# Reshaping a minibinder against a molybdopterin synthase sulfur carrier subunit

The starting design was a minibinder of 70 residues that laid two helices against its target, the molybdopterin synthase sulfur carrier subunit from Actinomycetota. All structures and binding outcomes described here were computed, not measured.

Target sequence: MGNSQMGNIEVHLFAAARSAVGHRTVTASGKTLAEVVASLIADYPAFAAVEPRCSYLVNGLAARGDLDLINLAAGARVDVLPPFAGG

Starting binder sequence: PSERERRDEFMQVIARHAERPNDRTADEIIDVIIEFFGEGKEAAARAIERAAEEHGMSPEAARALLRRLQ

In silico complex, binder last:
């Protein structure tokens, strides 16, 4: 039960997602995108409010469909793009 | 995926999330584009124009963003 920041997934956060997490980039653990997102919510509870409206890029490609079905290779990059305020 | 493909995928998401920007959200959107591209205002402007032409960004949204880049 170590620090979830010791994972191998590089997560880049923007806009409201960055504000909720408090960092531009974090390292997360997870075999799927759903696991990475769950880890972020566990470590940064304020992200839970933003998360339902976020889109994700995995290695530069838009993630679509069920996040449980999106597998992540070691060292993958995830970009978290929330909706923008006022939009 | 190439850098161009990554930028295109990113701008497709931006276009979906930036349907009706006000002044505050327009500035935030521009900052995010500049940060993602790692380049300045010129590259952001070209990306926005391309999003309006190719990625479904509304002309109103594109105009609001481009106005703030000038």
């Amino acid at each position: 039960m170590g620090n979830s920041q010791m994972g191998n997934i590089e997560v880049h956060l923007f806009a409201a997602a960055r504000s909720a997490v408090g960092h531009r980039t974090v390292t997360a653990s997870g075999k799927t995108l759903a696991e990475v997102v769950a880890s972020l919510i566990a470590d940064y509870p304020a992200f839970a409010a933003v998360e339902p409206r976020c889109s994700y890029l995995v290695n530069g490609l838009a993630a679509r469909g069920d996040l449980d079905l999106i597998n992540l290779a070691a060292g993958a990059r995830v970009d978290v793009l929330p909706p923008f305020a006022g939009g | 995926p190439s850098e161009r493909e990554r930028r295109d995928e990113f701008m497709q998401v931006i276009a979906r999330h930036a349907e009706r920007p006000n002044d505050r959200t327009a500035d935030e959107i521009i900052d995010v584009i500049i940060e993602f591209f790692g380049e300045g205002k010129e590259a952001a402007a070209r990306a926005i124009e391309r999003a309006a032409e190719e990625h479904g960004m509304s002309p109103e949204a594109a105009r609001a963003l481009l106005r703030r880049l000038q």

On the binder's first helix, Phe10 and Val13 covered a largely hydrophobic patch formed by target strand residues Ser55, Leu57 and Leu81, while Arg6 and Glu9 met the target loop from Gly60 to Ala62. Side chains from both helices surrounded Phe84 in the target's tail. On the second helix, Val32, Glu35 and Phe36 lay against target Phe14, and Glu35 formed salt bridges with target Arg18 and Arg24.

Each trial modified the best design so far, called the reference, and was compared with it.

## Trial 1: E9D/T25S/I29V

Each replacement removed one carbon from a binder side chain. Glu9 had touched target Gly60 and Leu61 and hydrogen-bonded to the Ala62 backbone, Thr25 had lain along target Phe84 to Gly86, and Ile29 had met Phe84.

When these replacements were introduced, predicted binding tightened, and the variant became the reference. Asp9 kept the Ala62 bond, Val29 stayed against Phe84, and Ser25 gained a hydrogen bond to the target's Ala85 backbone. Binder His17 also formed a backbone-to-backbone bond with Phe84. Smaller side chains may have let the tail settle closer, though no single replacement could be credited.

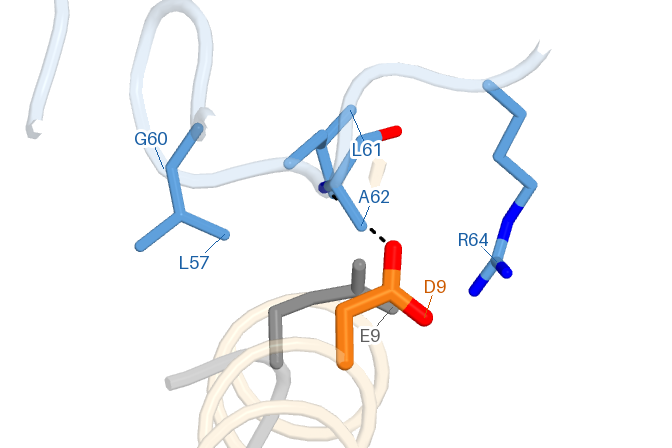
E9D, with the old side chain in gray, the new one in orange, and target residues including Gly60, Leu61 and Ala62 in blue. Here and below, any dashes link polar atoms that lie close in one sampled model; the text counts only contacts that most of the models share.

## Trial 2: R20G/S25T

Arg20, in the loop between the binder's helices, had grazed target Ala85 to Gly87. Binder Ser25 had touched Phe84 and bonded to the Ala85 backbone.

Predicted affinity after R20G/S25T was reduced, so the reference stood. Gly20 made no lasting contact, Thr25 only brushed Phe84, and binder Arg16 lost a hydrogen bond to target Ser55. Threonine's extra methyl may have crowded the tail, or glycine may have loosened the loop.

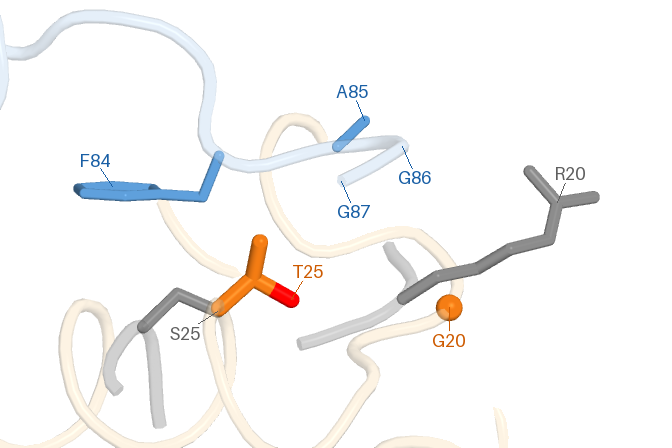
R20G/S25T beside target Phe84, Ala85, Gly86 and Gly87.

## Trial 3: V32A

Val32, on the binder's second helix, had contacted the rings of target Phe14 and Phe84.

The V32A variant was a keeper: it was predicted to bind better and became the reference. Ala32 retained only the Phe14 contact, so added contacts did not explain the gain. Alanine's greater preference for helices, or an easier fit beside the rings, may have been responsible.

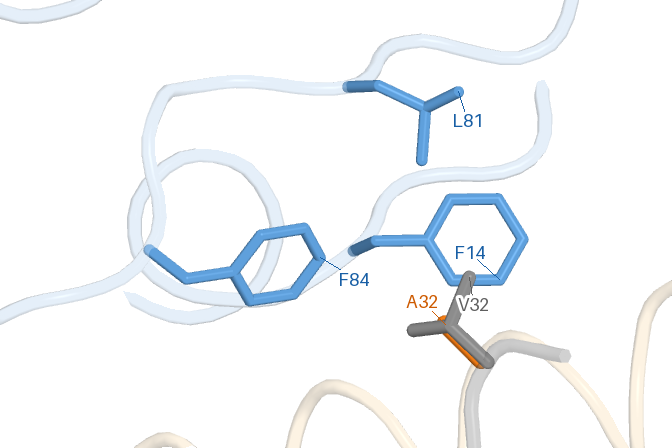
V32A with target Phe14, Leu81 and Phe84.

## Trial 4: E19D/R20H/E28D

In the binder's loop, Glu19 had skimmed target Gly87, and Arg20 had shared a backbone hydrogen bond with Gly86. On the second helix, Glu28 had rested against target Ala15 and Phe84.

Carrying E19D/R20H/E28D, the binder was impaired in predicted binding and was set aside. Asp28 kept the same partners, but Asp19 had no stable contact and His20 lacked the Gly86 bond. Binder Ala18 also left Phe84, and Glu35 lost its salt bridge to target Arg24, suggesting a cost spread across the interface.

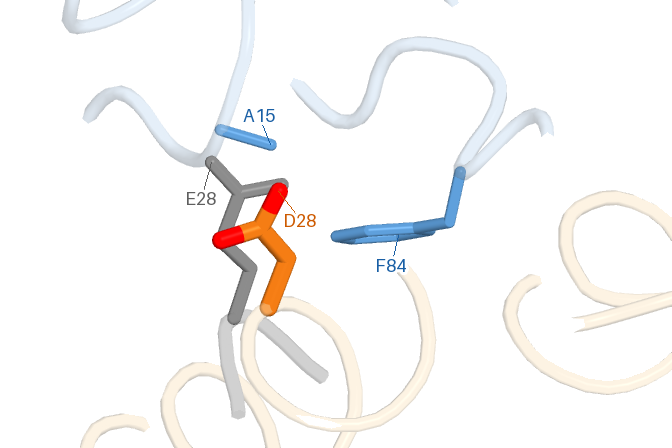
E28D with target Ala15 and Phe84.

## Trial 5: A18L/R20T/F36L

Binder loop residues Ala18 and Arg20 had engaged target Phe84 and Gly86, respectively. Binder Phe36 had covered target strand residues Leu57 and Asp79.

In the prediction, A18L/R20T/F36L seemed to hurt binding greatly, and it was discarded. Leu18 scarcely reached Phe84, Thr20 had no regular partner, and Leu36 met target Phe14 instead of Leu57 and Asp79. Crowding in the loop and loss of the ring's reach were both plausible causes.

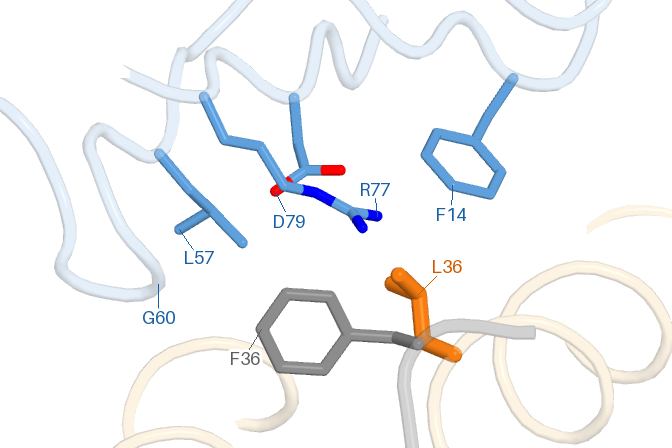
F36L with target Phe14, Leu57, Arg77 and Asp79.

## Trial 6: D9E/R20K/E28S

Binder Asp9 had touched target Leu61 and bonded to the Ala62 backbone. Arg20 had bonded to target Gly86, and Glu28 had met target Ala15 and Phe84.

With D9E/R20K/E28S introduced, computed binding held about steady, and the reference remained. Glu9 preserved the Ala62 bond, while Lys20 and Ser28 made little or no contact. Binder His17, Ala18 and Ser25 also lost packing against Phe84. The contacts did not explain why these losses were tolerated.

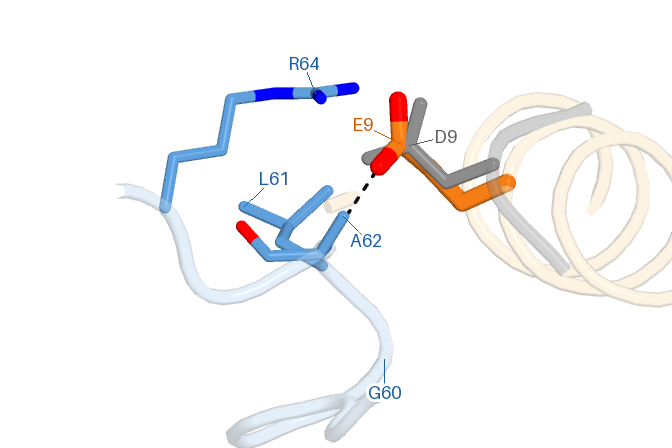
D9E beside target Gly60, Leu61, Ala62 and Arg64.

## Trial 7: A18M/S25N/F36M

Binder Ala18 and Ser25 had both touched target Phe84, with Ser25 also bonding to Ala85. Phe36 had lain over target Leu57 and Asp79.

Modelled affinity after these replacements was sharply reduced, and none was kept. Met18 found no stable contact, Asn25 bonded to the backbone of Phe84 instead of Ala85, and Met36 kept Asp79 but left Leu57. As in trial 5, added bulk at position 18 coincided with ring loss at 36, so their effects could not be separated.

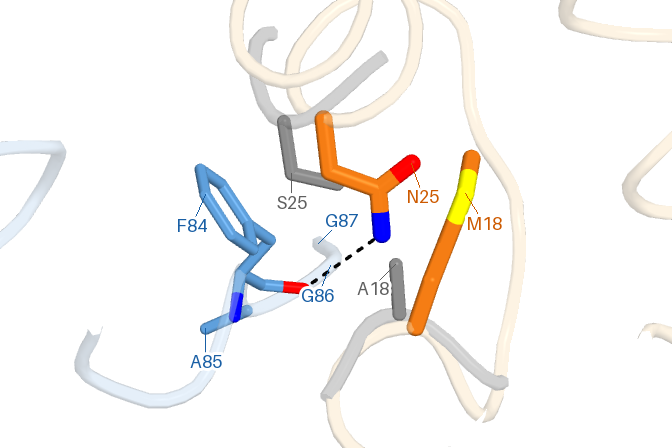
A18M/S25N along target Phe84 to Gly87.

## Trial 8: E5Q/F36Y

Glu5, early in the binder's first helix, had only grazed target Leu61. Binder Phe36 had contacted target Leu57 and Asp79.

The E5Q/F36Y variant was predicted to bind better and was kept as the new reference. Gln5 settled against Leu61, and Tyr36 preserved the old ring's contacts, although binder Ala18 eased off Phe84 and Ser25 lost its Ala85 bond. A neutral amide may have suited Leu61 better than a charge, and tyrosine's hydroxyl may have suited the polar surroundings of Asp79.

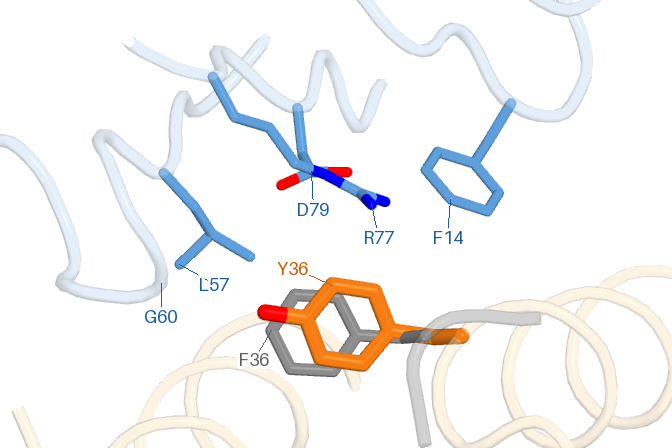
F36Y with target Phe14, Leu57, Arg77 and Asp79.

## Trial 9: R6H/H17F/V29F

Binder Arg6 had touched target Gly60, and Val29 had touched target Phe84. His17, ending the first helix, had lain along target Pro82 to Phe84 and hydrogen-bonded to Ser55 and, through its backbone, to Phe84.

Carrying R6H/H17F/V29F, the binder was severely impaired in predicted binding, and the reference stood. The variant could not be placed reliably, leaving its contacts unknown. One possibility was that the new phenyl rings overfilled the space around Phe84.

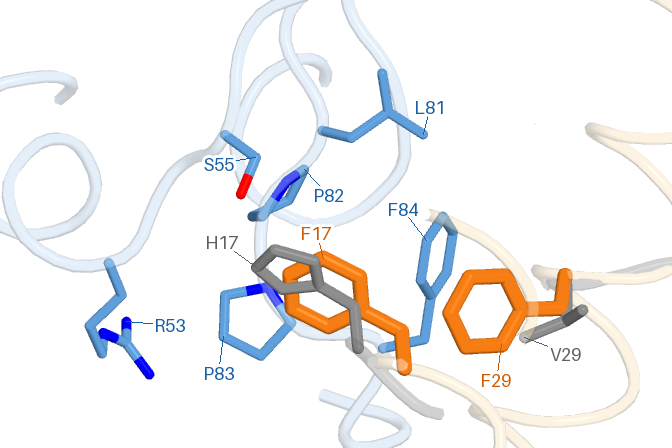
H17F/V29F laid onto the reference pose, with target Ser55 and Leu81 to Phe84.

## Trial 10: H17F/A18Y

Binder His17 had linked target Ser55 with the Phe84 backbone, while neighboring Ala18 had been only lightly in touch with Phe84.

As modelled, H17F/A18Y appeared to hurt binding badly, and it was dropped. Phe17 still lay against target Ser55, Pro82 and Pro83 but made none of histidine's hydrogen bonds, and Tyr18 merely brushed Phe84. Position 17 probably needed a polar group, although bulk at 18 could also have contributed.

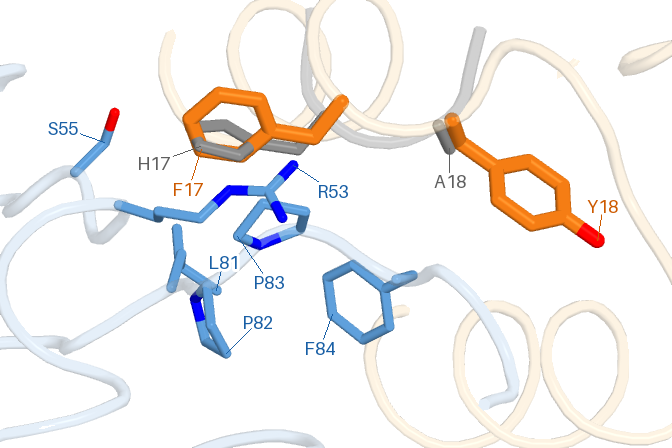
H17F/A18Y with target Ser55, Pro82, Pro83 and Phe84.

## Trial 11: D9E/S25T

Binder Asp9 had held the target loop at Leu61 and Ala62, and Ser25 had rested against target Ala85.

Once D9E/S25T restored the starting residues, predicted binding became far looser, and the variant was rejected. No dependable pose emerged to explain why. Because Glu9 had been tolerated in trial 6 and Thr25 had accompanied a loss in trial 2, threonine was the likelier cause.

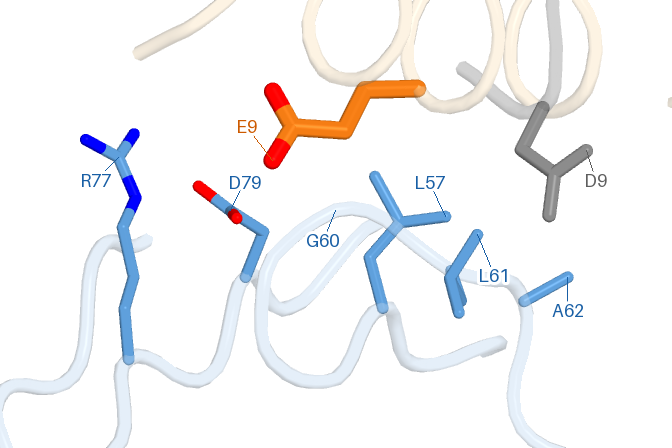
D9E laid onto the reference pose, near target Leu57, Gly60, Leu61 and Ala62.

## Trial 12: Y36R

Binder Tyr36 had spanned the target's hydrophobic Leu57 and acidic Asp79.

Predicted affinity after Y36R was essentially unchanged, so tyrosine stayed. Arg36 formed a salt bridge with Asp79 but also lay against the like-charged target Arg77. Elsewhere, binder Ile14 gained contact with Leu81, and Ala18 with Phe84. These gains may have offset the repulsion and the lost Leu57 contact, making a ring dispensable here.

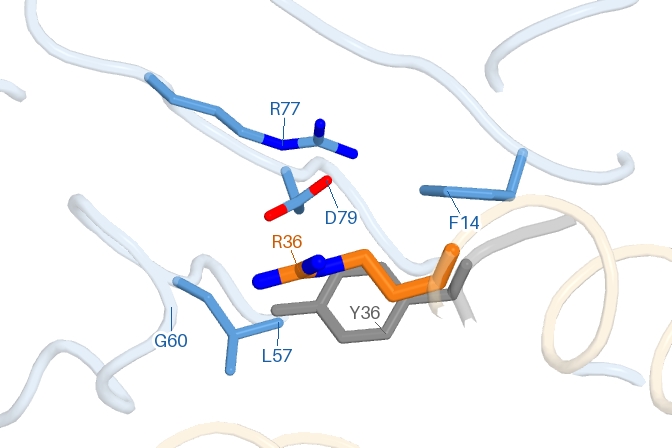
Y36R with target Leu57, Arg77 and Asp79.

## Trial 13: S25N/E28M/Y36N

Along the binder's second helix, Ser25 had met target Ala85, Glu28 had met Phe84, and Tyr36 had met Leu57 and Asp79.

The S25N/E28M/Y36N variant was one to drop, with far worse predicted binding. Its placement was too uncertain to assign contacts. Asn36 may have been too short to substitute for tyrosine as arginine had, but either accompanying replacement could have disturbed the target's tail.

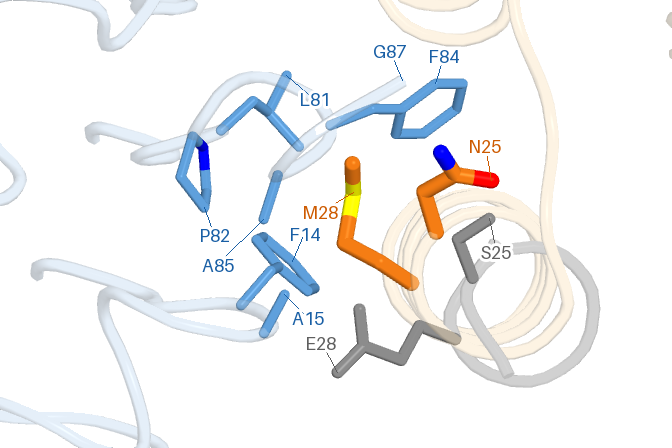
S25N/E28M with target Phe14, Ala15, Phe84 and Ala85.

## Trial 14: E35R

Binder Glu35 had leaned on target Phe14 and formed salt bridges with target Arg18 and Arg24.

Carrying E35R, the binder was expected to bind less well than the reference, so glutamate stayed. Arg35 still touched Phe14 and hydrogen-bonded to the backbones of target Leu13 and Arg24, but the salt bridges were gone. This lone charge reversal suggested that the positive patch preferred an acidic partner.

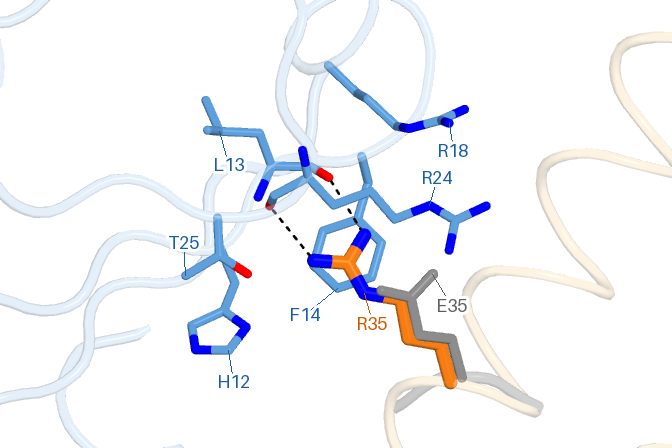
E35R with target Leu13, Phe14, Arg18 and Arg24.

## Trial 15: E28Y/Y36K

Binder Glu28 had flanked target Phe84, and Tyr36 had covered target Leu57 and Asp79.

In the computed comparison, E28Y/Y36K seemed to weaken binding greatly, and it was not retained. Tyr28 still touched Phe84, while Lys36 formed a salt bridge with Asp79 close to the positive target Arg77. Arginine had managed a similar arrangement without penalty, so the cost may have come from bulk at 28 or from poorer packing by lysine.

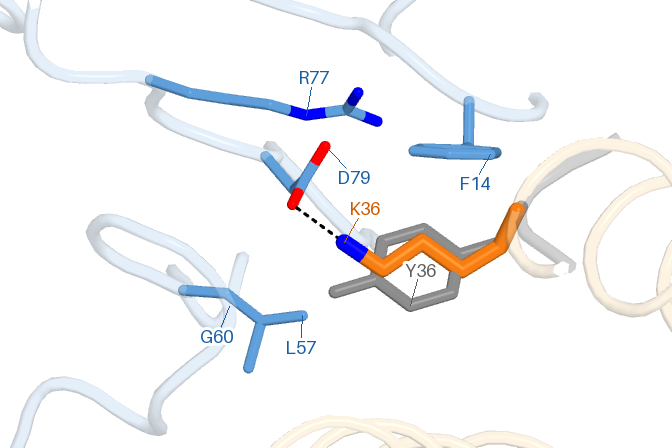
Y36K with target Leu57, Arg77 and Asp79.

## Trial 16: D9E/R24D/Y36F

The binder's own Arg24, on its second helix, had touched target Gly86 and bonded to its backbone. Asp9 had engaged target Leu61 and Ala62, and Tyr36 target Leu57 and Asp79.

Introducing D9E/R24D/Y36F gave much looser predicted binding, and the reference was retained. There was no trustworthy pose to inspect. Glu9 and Phe36 had both been accommodated earlier, so suspicion fell on Asp24, whose side chain could not donate a hydrogen bond as arginine's could.

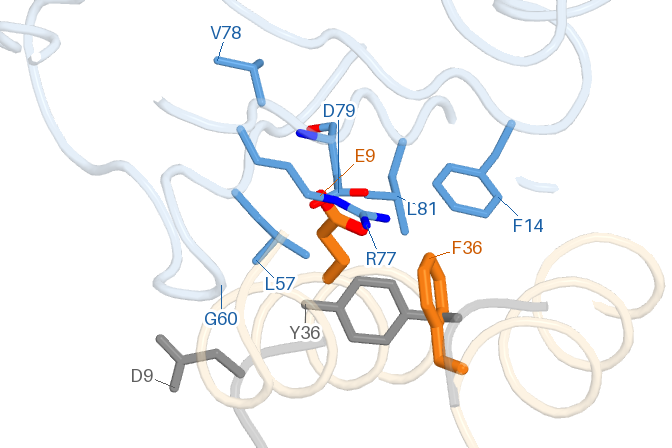
D9E/Y36F laid onto the reference pose, with target Phe14, Leu57, Gly60 and Asp79.

## Trial 17: E3R/H17Q/P21V

Neither Glu3 in the binder's first helix nor Pro21 in its loop had made lasting target contact. His17 had bonded to target Ser55 and the Phe84 backbone while lying against Pro82 and Pro83.

Predicted affinity after E3R/H17Q/P21V was improved, and the variant became the reference. Gln17 kept the packing and the Phe84 bond but exchanged the Ser55 bond for bonds to the backbones of target Arg53 and Leu81. Binder Val13 gained contact with Leu57, and Ile14 with Leu81. Glutamine's flexible amide offered the most visible explanation, though Arg3 and Val21, still without stable contacts, could have acted through the binder's fold.

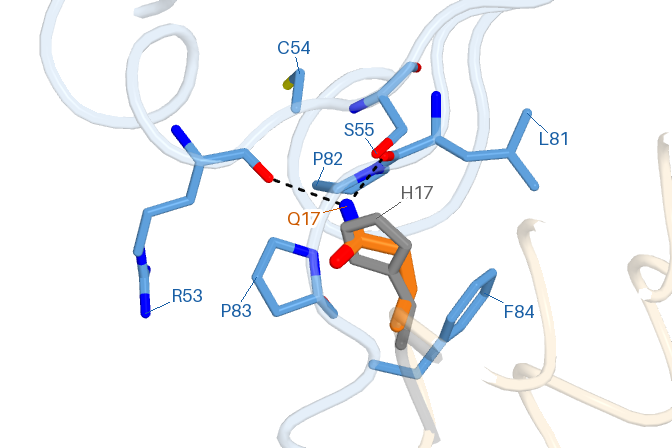
H17Q with target Arg53, Ser55 and Leu81 to Phe84.

## Trial 18: R6K

Arg6, on the binder's first helix, had rested against target Gly60.

The R6K variant brought no clear gain or loss in predicted binding, and arginine stayed. Lys6 made the same contact, suggesting that either long, positive side chain could cover this part of the loop.

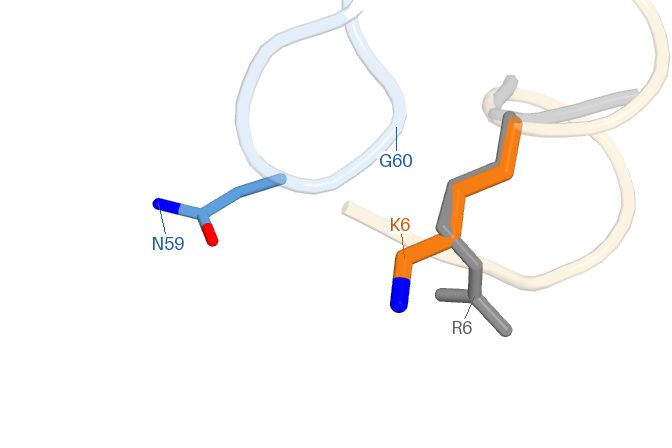
R6K beside target Asn59 and Gly60.

## The final design

The best design came from trial 17 and carried E3R/E5Q/E9D/H17Q/P21V/T25S/I29V/V32A/F36Y. It was predicted to bind far better than the starting design, with a confidently modelled interface.

Final binder sequence: PSRRQRRDDFMQVIARQAERVNDRSADEVIDAIIEYFGEGKEAAARAIERAAEEHGMSPEAARALLRRLQ

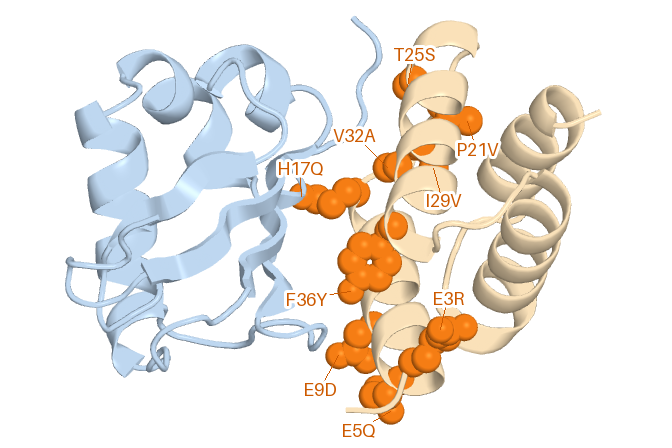
The whole final complex, with the target in pale blue, the binder in pale orange, and side chains that differ from the start as orange spheres.

## What this target wants from a binder

The predictions favored a hydrophobic center, with binder Phe10, Val13 and Ile14 over target Leu57 and Leu81, although these positions were never varied. Beside it, they favored a polar side chain at binder position 17, where glutamine reached the target backbone.

Around target Phe84, the favored designs had compact binder residues: Ala18, Ser25, Val29 and Ala32, of which only Ala32 was tested alone. At the edges, the predictions favored acidic Glu35 facing target Arg18 and Arg24, and tyrosine or arginine at position 36 near target Asp79. Binder Gln5 and Asp9 lined the target loop at Leu61 and Ala62, while position 6 accepted arginine or lysine.

The predictions argued most directly against reversing the charge at binder position 35. With less certainty, because the replacements came in groups, they also disfavored phenylalanine at 17, bulky residues at 18, aspartate at 24, threonine or asparagine at 25, large hydrophobic residues at 28 or 29, and leucine, methionine, asparagine or lysine at 36.